# A Nanobody Interface with Endoribonuclease YbeY

The target was YbeY from *Trichormus variabilis*, an endoribonuclease of a family involved in ribosomal RNA maturation.

Target sequence: MVQVELDVQDCFLESSPEAAQASGYIDSQVSSATWEDWFHRWLEILDSSLPPAPSYEIGLRLTDDTEIQAINAQYRQQNKPTDVLAFAALEADLPQNPEMVAEPLYLGDIVVSINTAQRQAGQQEHSLSTELAWLTAHGLLHLLGWDHPDEESLIAMLQQQVVLLDAVGIKININY

Starting nanobody (VHH): EVQLVESGGGLVQAGGSLRLSCVASGIKYGLVFMAWYRQPPGNERDWVATILFGGKDYADSVKGRFTVSRDNAKNTLYLQMNSLEPEDTATYYCWDALNKIWGQGTLVTVSS

Computed backbone of the complex, before any changes:
Amino acid sequence: MVQVELDVQDCFLESSPEAAQASGYIDSQVSSATWEDWFHRWLEILDSSLPPAPSYEIGLRLTDDTEIQAINAQYRQQNKPTDVLAFAALEADLPQNPEMVAEPLYLGDIVVSINTAQRQAGQQEHSLSTELAWLTAHGLLHLLGWDHPDEESLIAMLQQQVVLLDAVGIKININY
Amino acid sequence: EVQLVESGGGLVQAGGSLRLSCVASGIKYGLVFMAWYRQPPGNERDWVATILFGGKDYADSVKGRFTVSRDNAKNTLYLQMNSLEPEDTATYYCWDALNKIWGQGTLVTVSS
């Protein structure tokens, strides 16, 4: 049984509560309990992609277009908003503190723009929670080393995202 | 306006410990992408440690002795410095990479 510690930081709500309410975000939030359930089930499905550890740790940051654009510009040299970023600790350049080796294995952080997720949910005619599940499942696959440099790997990754969403009761159709 | 104020520097004997603090004000998103740098007397500013979300990275010269951390409720970045050596003598600066803002610095002097 996979044990995961998910640290959810809702900076979109915290930094601008009035704007969050005006956009309708307050009524469509995913609860902390739901986030934890989703990631637990997803890691159970993705167990073969996990390095052996007693437990795992993931950060999830929900933010706005302004912050994610600044992070994207500073980290990826791309000065534009994006929907999701993943910062994988399993890549060679992220060190681990030696005194933390006996603790949960830190897999990394996923950052999502609520602004962009709201727009994409509207465009796709599905709920914000469906869009957030889609984006965070995508981010999780990146934390575990999945990538999509060509069309075949992109299709494989999108198909895996469909499997992850189905496991939490969300049906989604993908068109290429 | 974003401002960073370091404190906790001072004189300490070799082998001792100090904890530096960097208090941020005017920040909107909290402490996301922060770093510590130090400038030894007569030298250029050197990177010491970085914190990016849950990830931390350290210069080889301080690994195992220094620990970077933060307290989001207090908007404060910390640098715990243990087993200090005379070569750690420097002015220590806090850096916010997203806002591109430096603090004013706090002097650490390690005596033999």

The site combined a helical face (Glu67, Ala70, Ile71, Gln74, Tyr75) with strand residues (Arg61, Phe87, Ala88, Asp109, Val111), bordered by Ser15, Asp64, Ala89 and Tyr106. The nanobody approached it with all three complementarity-determining regions (CDRs). Numbering is sequential along each chain and follows no antibody scheme.

All structures and effects on binding were computational predictions, not measurements. Each design was made from, and compared with, the best one so far, called the parent. Mutations always refer to the nanobody.

## CDR1 and CDR2 across the site

Y29K+V32N produced a large predicted loss. In the parent, CDR1 Tyr29 lay against target Ser15, Asp64 and Glu67, hydrogen bonding to Asp64 and, through its backbone, to Arg61. Binder Val32 only grazed target Arg61 and Glu67. The variant could not be placed reliably. Lysine might seem suited to the nearby acids, but it lacks tyrosine's flat packing surface, a plausible cost that could not be separated from that of V32N.

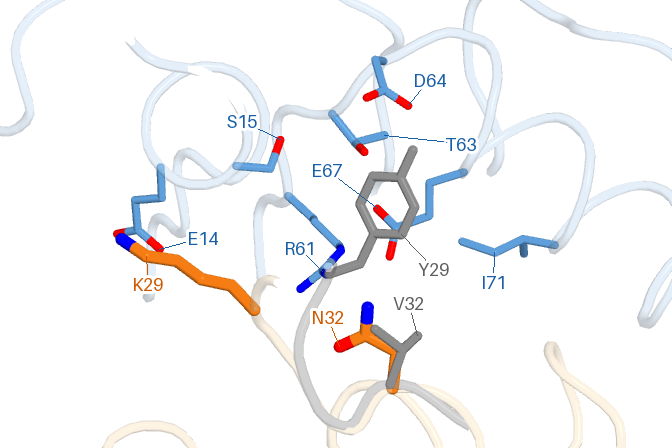
Y29K+V32N is overlaid on the parent's pose near target Ser15, Arg61, Asp64 and Glu67, with old side chains gray, new ones orange and target residues blue. The close-ups each come from a single predicted structure, whose polar contacts are dashed; the text counts only contacts that most of the models share.

F53L+G54R was expected to reduce affinity. CDR2 Phe53 had contacted target Arg61, Ile71, Phe87, Asp109 and Val111, while the backbone of binder Gly54 hydrogen bonded to Asp109. No dependable binding mode emerged. Glycine tolerates tight spaces and unusual backbone angles, so arginine may have disturbed that bond despite its complementary charge.

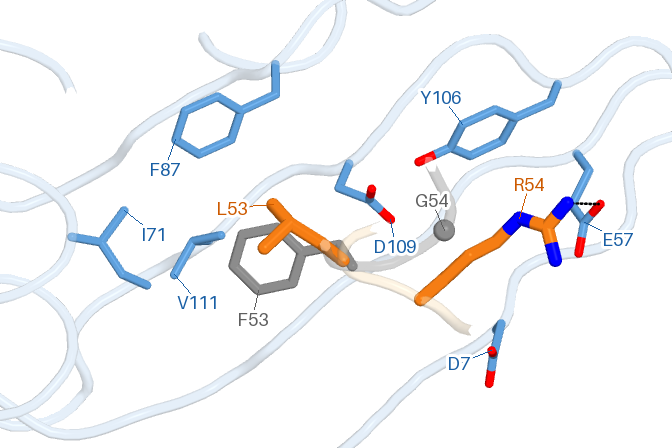
F53L+G54R is shown with target Ile71, Phe87, Tyr106, Asp109 and Val111.

L52F+G54R also gave a predicted loss. Binder Leu52 had rested against target Tyr75 and Phe87, reasonable neighbors for a phenylalanine, but the new complex was too uncertain to interpret. Arg54 was common to this design and the previous one, which cast suspicion on it without isolating it.

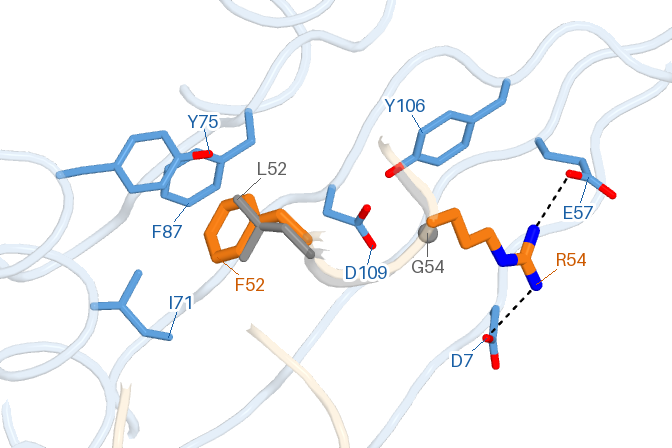
L52F+G54R is shown with target Ile71, Tyr75, Phe87 and Asp109.

## CDR3 and the helical face

With D57Y+L98W, the prediction was a loss. CDR2 Asp57 had no stable contact with the target, whereas CDR3 Leu98 sat on target Ala70 and Ile71. The variant's orientation was unresolved. Tryptophan kept the position hydrophobic, but its rigid indole may have fitted this patch of helix poorly.

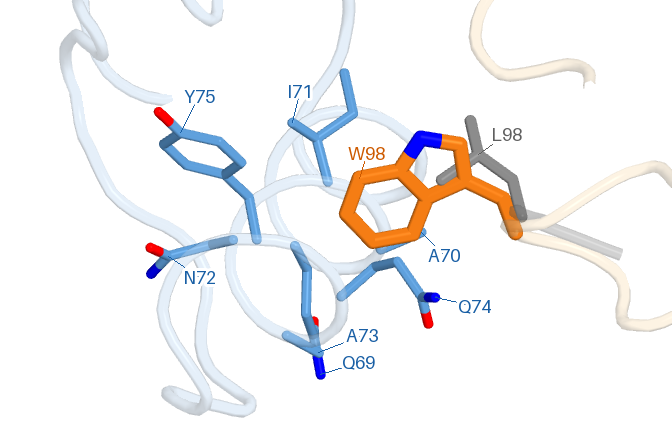
L98W is overlaid on the parent's pose beside target Ala70, Ile71 and Gln74.

A97S+L98W was likewise expected to reduce affinity. It paired the same tryptophan with a hydroxyl on binder residue 97, where alanine had touched target Gln74. Serine can hydrogen bond to glutamine, but the model offered no trustworthy arrangement in which to look for such a bond.

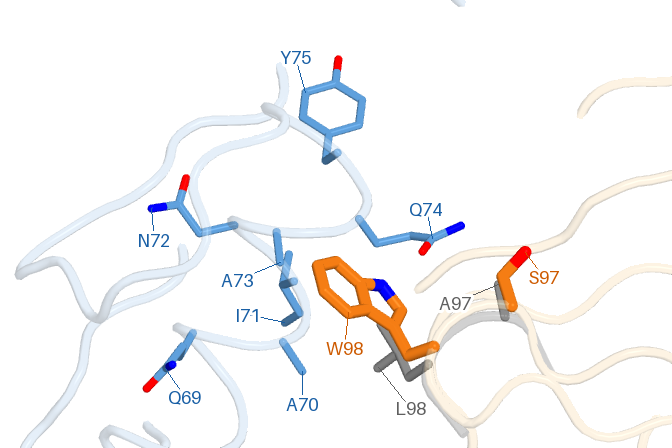
A97S+L98W is overlaid on the parent's pose along target Ala70, Ile71, Gln74 and Tyr75.

D57A+L98F led to a predicted loss and an uncertain complex. Phenylalanine is smaller than tryptophan, yet it still put a flat ring where leucine had met target Ala70 and Ile71. Removing binder Asp57 sacrificed no steady contact, although an indirect effect on CDR2 remained possible.

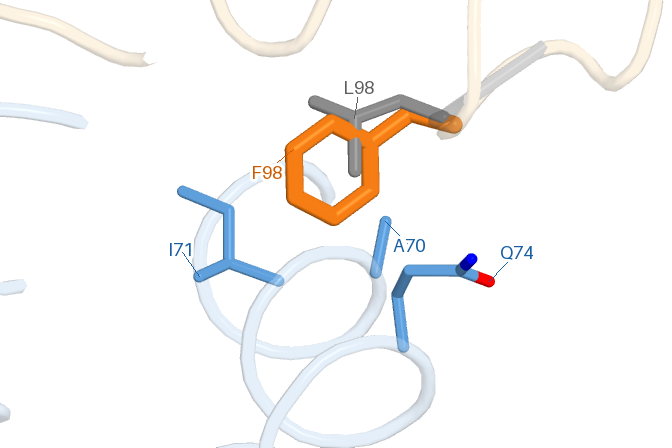
L98F is shown beside target Ala70, Ile71 and Gln74.

## The surface around Phe87 and Ile71

L52F+G55Q left predicted affinity essentially unchanged. Binder Phe52 kept leucine's contacts with target Tyr75 and Phe87 and reached Ile71 as well. Binder Gly55 had made a backbone hydrogen bond to target Tyr106; glutamine instead leaned against that residue and hydrogen bonded to the backbone of Phe87. Binder Leu98 also picked up target Gln74. The added contacts brought no net benefit, and the starting nanobody remained the parent.

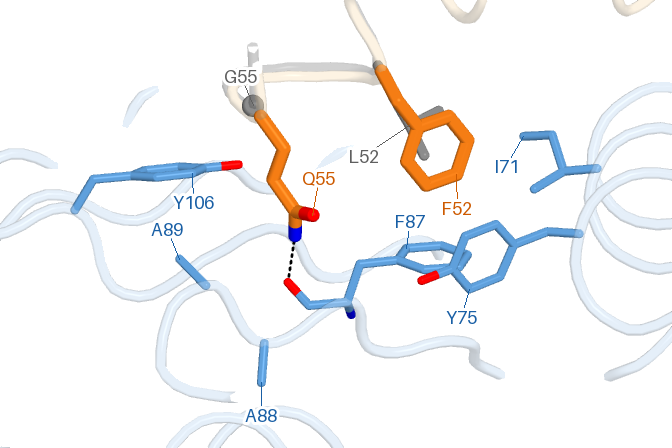
L52F+G55Q is shown with target Ile71, Tyr75, Phe87, Ala88 and Tyr106.

F53L+D57N was expected to reduce affinity, and its placement was unreliable. Leucine offered less surface than phenylalanine to the patch around target Phe87 and Val111, while asparagine removed a charge from a binder position with no lasting contact. Either change could have been responsible.

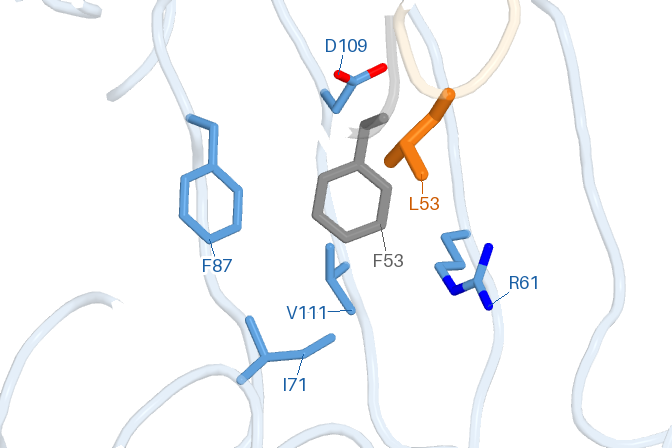
F53L is shown with target Arg61, Ile71, Phe87, Asp109 and Val111.

For D57E+L98I, the result was a predicted loss with no well-defined complex. Both mutations were conservative: glutamate kept the charge, and isoleucine kept the volume that had covered target Ala70 and Ile71. Isoleucine branches closer to the backbone, however. Together with the aromatic substitutions, this suggested that shape mattered at binder position 98 as well as hydrophobicity.

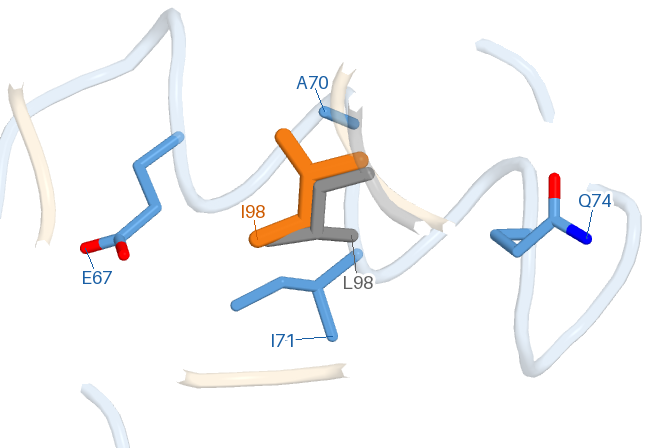
L98I is shown beside target Glu67, Ala70, Ile71 and Gln74.

## The rings of CDR1 and the CDR2 loop

F33Q+F53Y gave a predicted loss. CDR1 Phe33, which had lain against target Gln74, became a flexible amide, and binder residue 53 gained a hydroxyl in a partly nonpolar setting. Burying polar groups is costly unless they find partners, but the modelled complex was too doubtful to show whether that applied here.

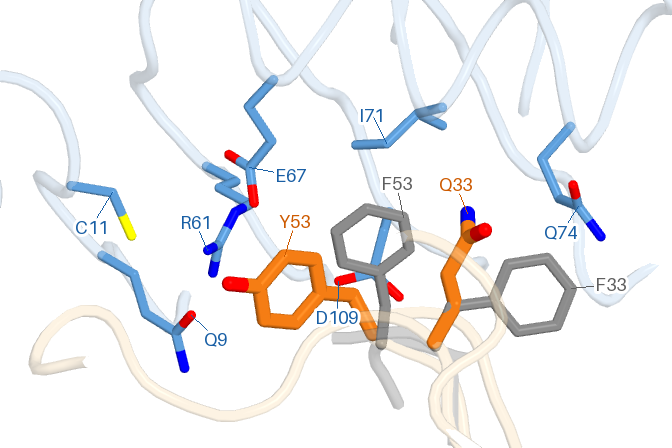
F33Q+F53Y is overlaid on the parent's pose near target Arg61, Glu67, Ile71, Gln74 and Asp109.

Y29H+F53W was expected to reduce affinity sharply. Both positions stayed aromatic, yet no convincing complex formed. Histidine may have been too short to reproduce tyrosine's bond to target Asp64, and tryptophan may have crowded target Phe87 and Val111. Both large losses up to this point involved binder Tyr29.

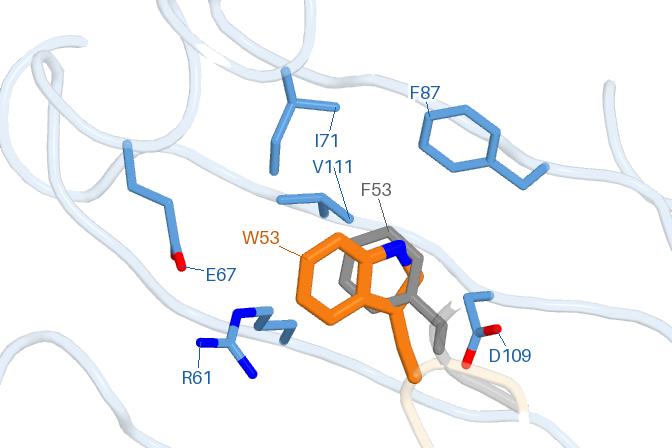
F53W is shown with target Arg61, Glu67, Ile71, Phe87, Asp109 and Val111.

F53I+K56R resulted in a predicted loss, again without a settled binding mode. Binder Lys56 had no persistent target contact, and arginine preserved its charge. The likelier cause was therefore isoleucine, whose branch near the backbone may have suited the surface at target Phe87 and Asp109 poorly.

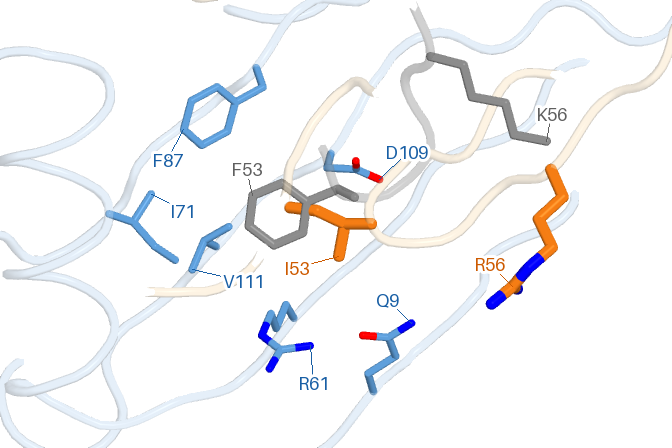
F53I+K56R is shown with target Arg61, Ile71, Phe87, Asp109 and Val111.

Y29F+L98I was expected to reduce affinity. Phenylalanine retained the ring at binder position 29 but lacked the hydroxyl suited to bonding with target Asp64. The variant's position was uncertain, and because L98I had already appeared in a predicted loss, the hydroxyl's own contribution remained unknown.

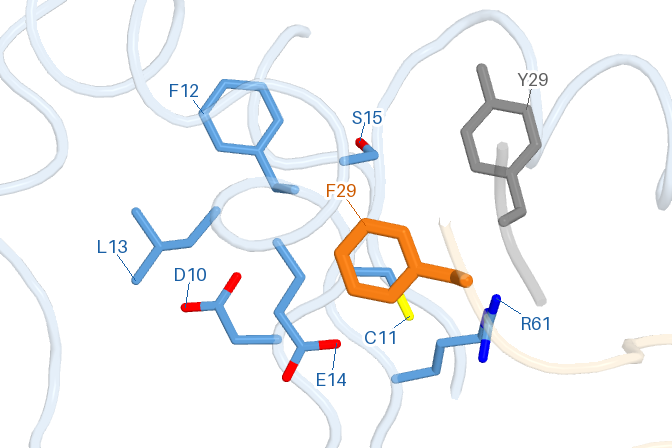
Y29F is overlaid on the parent's pose near target Glu14, Ser15 and Arg61.

L52Q+K56E brought a predicted loss and no reliable placement. Glutamine put a polar amide where leucine had met the rings of target Tyr75 and Phe87, probably weakening hydrophobic packing. The charge reversal at binder position 56 might also have been unfavorable against this acidic target.

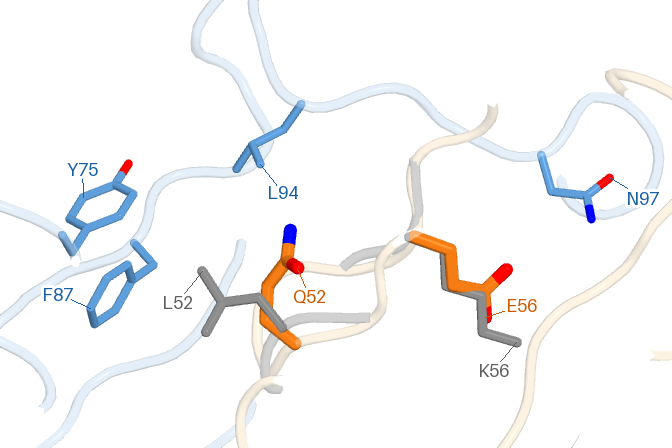
L52Q+K56E is overlaid on the parent's pose near target Tyr75, Phe87, Leu94 and Asn97.

## The strand edge and Tyr75

F53L+G55Q produced a large predicted gain and became the parent. Binder Leu53 retained target Phe87, Asp109 and Val111 but gave up Arg61 and Ile71. Binder Gln55 preserved the backbone hydrogen bond to target Tyr106, lay against Ala89 and Tyr106, and bonded to the backbone of Phe87.

Neither mutation had helped in its earlier pairings. One interpretation was that the smaller leucine let CDR2 settle where glutamine could add to the existing backbone bond, whereas in L52F+G55Q that bond had disappeared. The credit belonged to the pair.

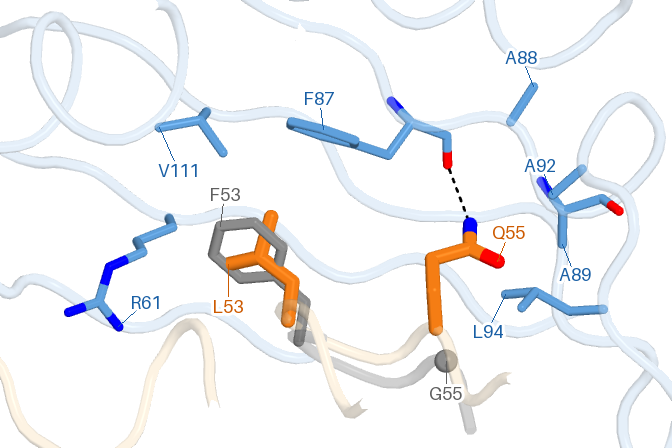
F53L+G55Q is shown with target Arg61, Phe87, Ala88, Ala89 and Val111.

F33S+L52F, added to this parent, was expected to enhance affinity greatly and was carried forward in turn. Binder Phe33 had contacted target Gln74 and Tyr75; serine left Gln74 but stayed against Tyr75 and hydrogen bonded to it. Binder Phe52 added target Ile71 to its contacts with Tyr75 and Phe87, and CDR3 Lys100 formed a new hydrogen bond to target Gln74.

Shrinking one side chain may have made room for the other to grow, with Phe52 covering the Ile71 surface that position 53 had vacated. The separate contributions were not established.

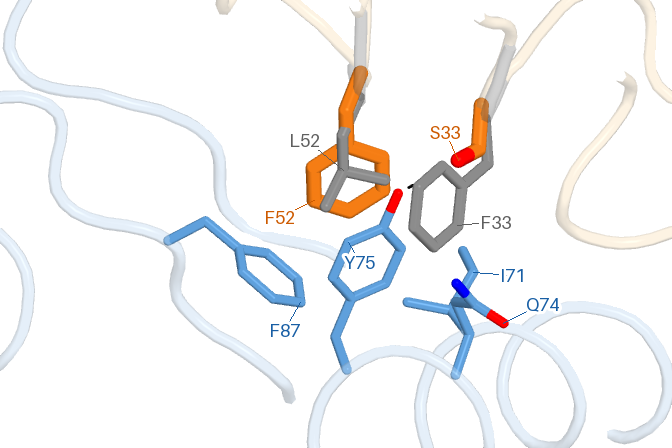
F33S+L52F is shown with target Ile71, Gln74, Tyr75 and Phe87.

L53I+G54D caused a large predicted loss, and the complex became ill-defined. In the parent, binder Leu53 touched target Phe87 and Asp109, and the backbone of binder Gly54 bonded to Asp109. Aspartate likely introduced repulsion there, while isoleucine altered the neighboring shape. Designs with either charge at position 54 had now lost ground, consistent with a need for glycine itself.

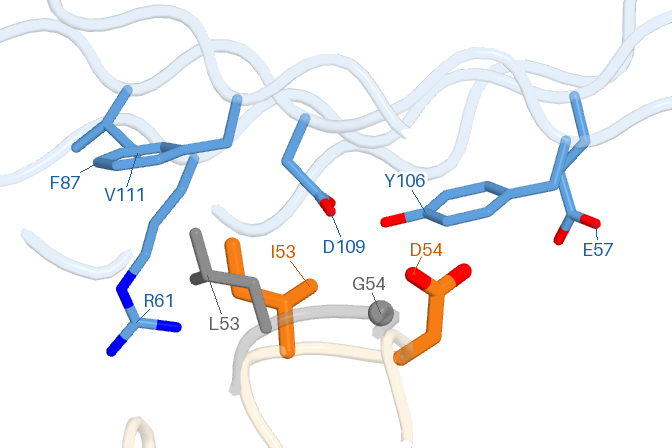
L53I+G54D is overlaid on the parent's pose near target Arg61, Phe87, Tyr106 and Asp109.

L53Y+Q55M was expected to reduce affinity substantially. Binder Tyr53 kept target Phe87 and Asp109, added Arg61 and Val111, and hydrogen bonded to Glu67. Methionine at binder position 55 touched target Phe87 and Tyr106 but could not replace glutamine's bonds to the backbone of Phe87 and Ala88. Elsewhere, binder Ser33 lost its packing against target Tyr75, and binder Leu98 and Lys100 lost their contacts with target Gln74. A richer local contact thus came with a poorer interface, perhaps because the larger ring shifted the nanobody.

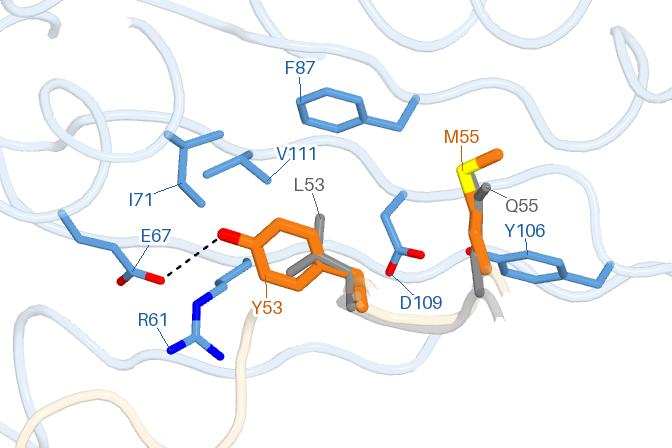
L53Y+Q55M is shown with target Arg61, Glu67, Phe87, Tyr106, Asp109 and Val111.

## What the target wants from a binder

The best design was F33S+L52F+F53L+G55Q, with a confidently modelled interface and a large predicted gain over the start.

Final nanobody: EVQLVESGGGLVQAGGSLRLSCVASGIKYGLVSMAWYRQPPGNERDWVATIFLGQKDYADSVKGRFTVSRDNAKNTLYLQMNSLEPEDTATYYCWDALNKIWGQGTLVTVSS

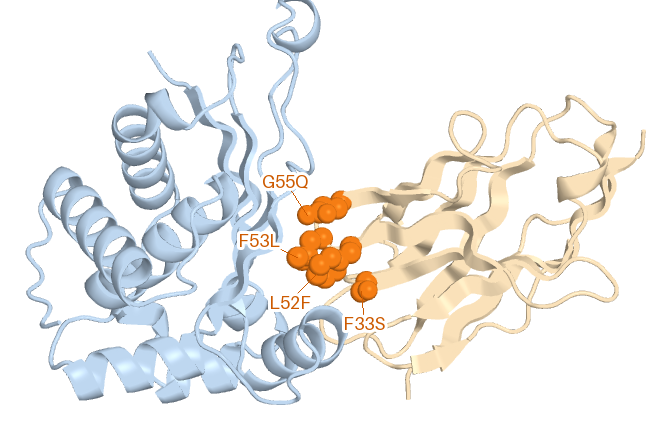
The final complex is shown with the target pale blue, the nanobody pale orange and the side chains at F33S+L52F+F53L+G55Q as orange spheres.

The predictions favored a CDR2 combining hydrophobic packing with backbone recognition. Binder position 52 suited phenylalanine against target Ile71, Tyr75 and Phe87 when accompanied by a small, hydrogen-bonding serine at 33. Position 53 suited leucine when paired with glutamine at 55, whose amide could engage the target backbone at Phe87 and Ala88. Between them, Gly54 supplied a backbone bond to target Asp109.

Around this core, the predictions favored retaining CDR1 Tyr29 for its contacts with target Ser15, Arg61, Asp64 and Glu67, with binder Lys28 also resting on Ser15. In CDR3, Leu98 covered target Ala70, Ile71 and Gln74, and Lys100 provided a hydrogen bond to Gln74.

Designs were disfavored when they replaced binder Tyr29 or Leu98, put a charge at 54 or glutamine at 52, or carried isoleucine, tyrosine or tryptophan at 53. No design with a change at the noncontacting positions 56 or 57 improved. Because every mutation was tested with a partner, these preferences are best applied as combinations: the predicted gains came from side chains that fitted the target together.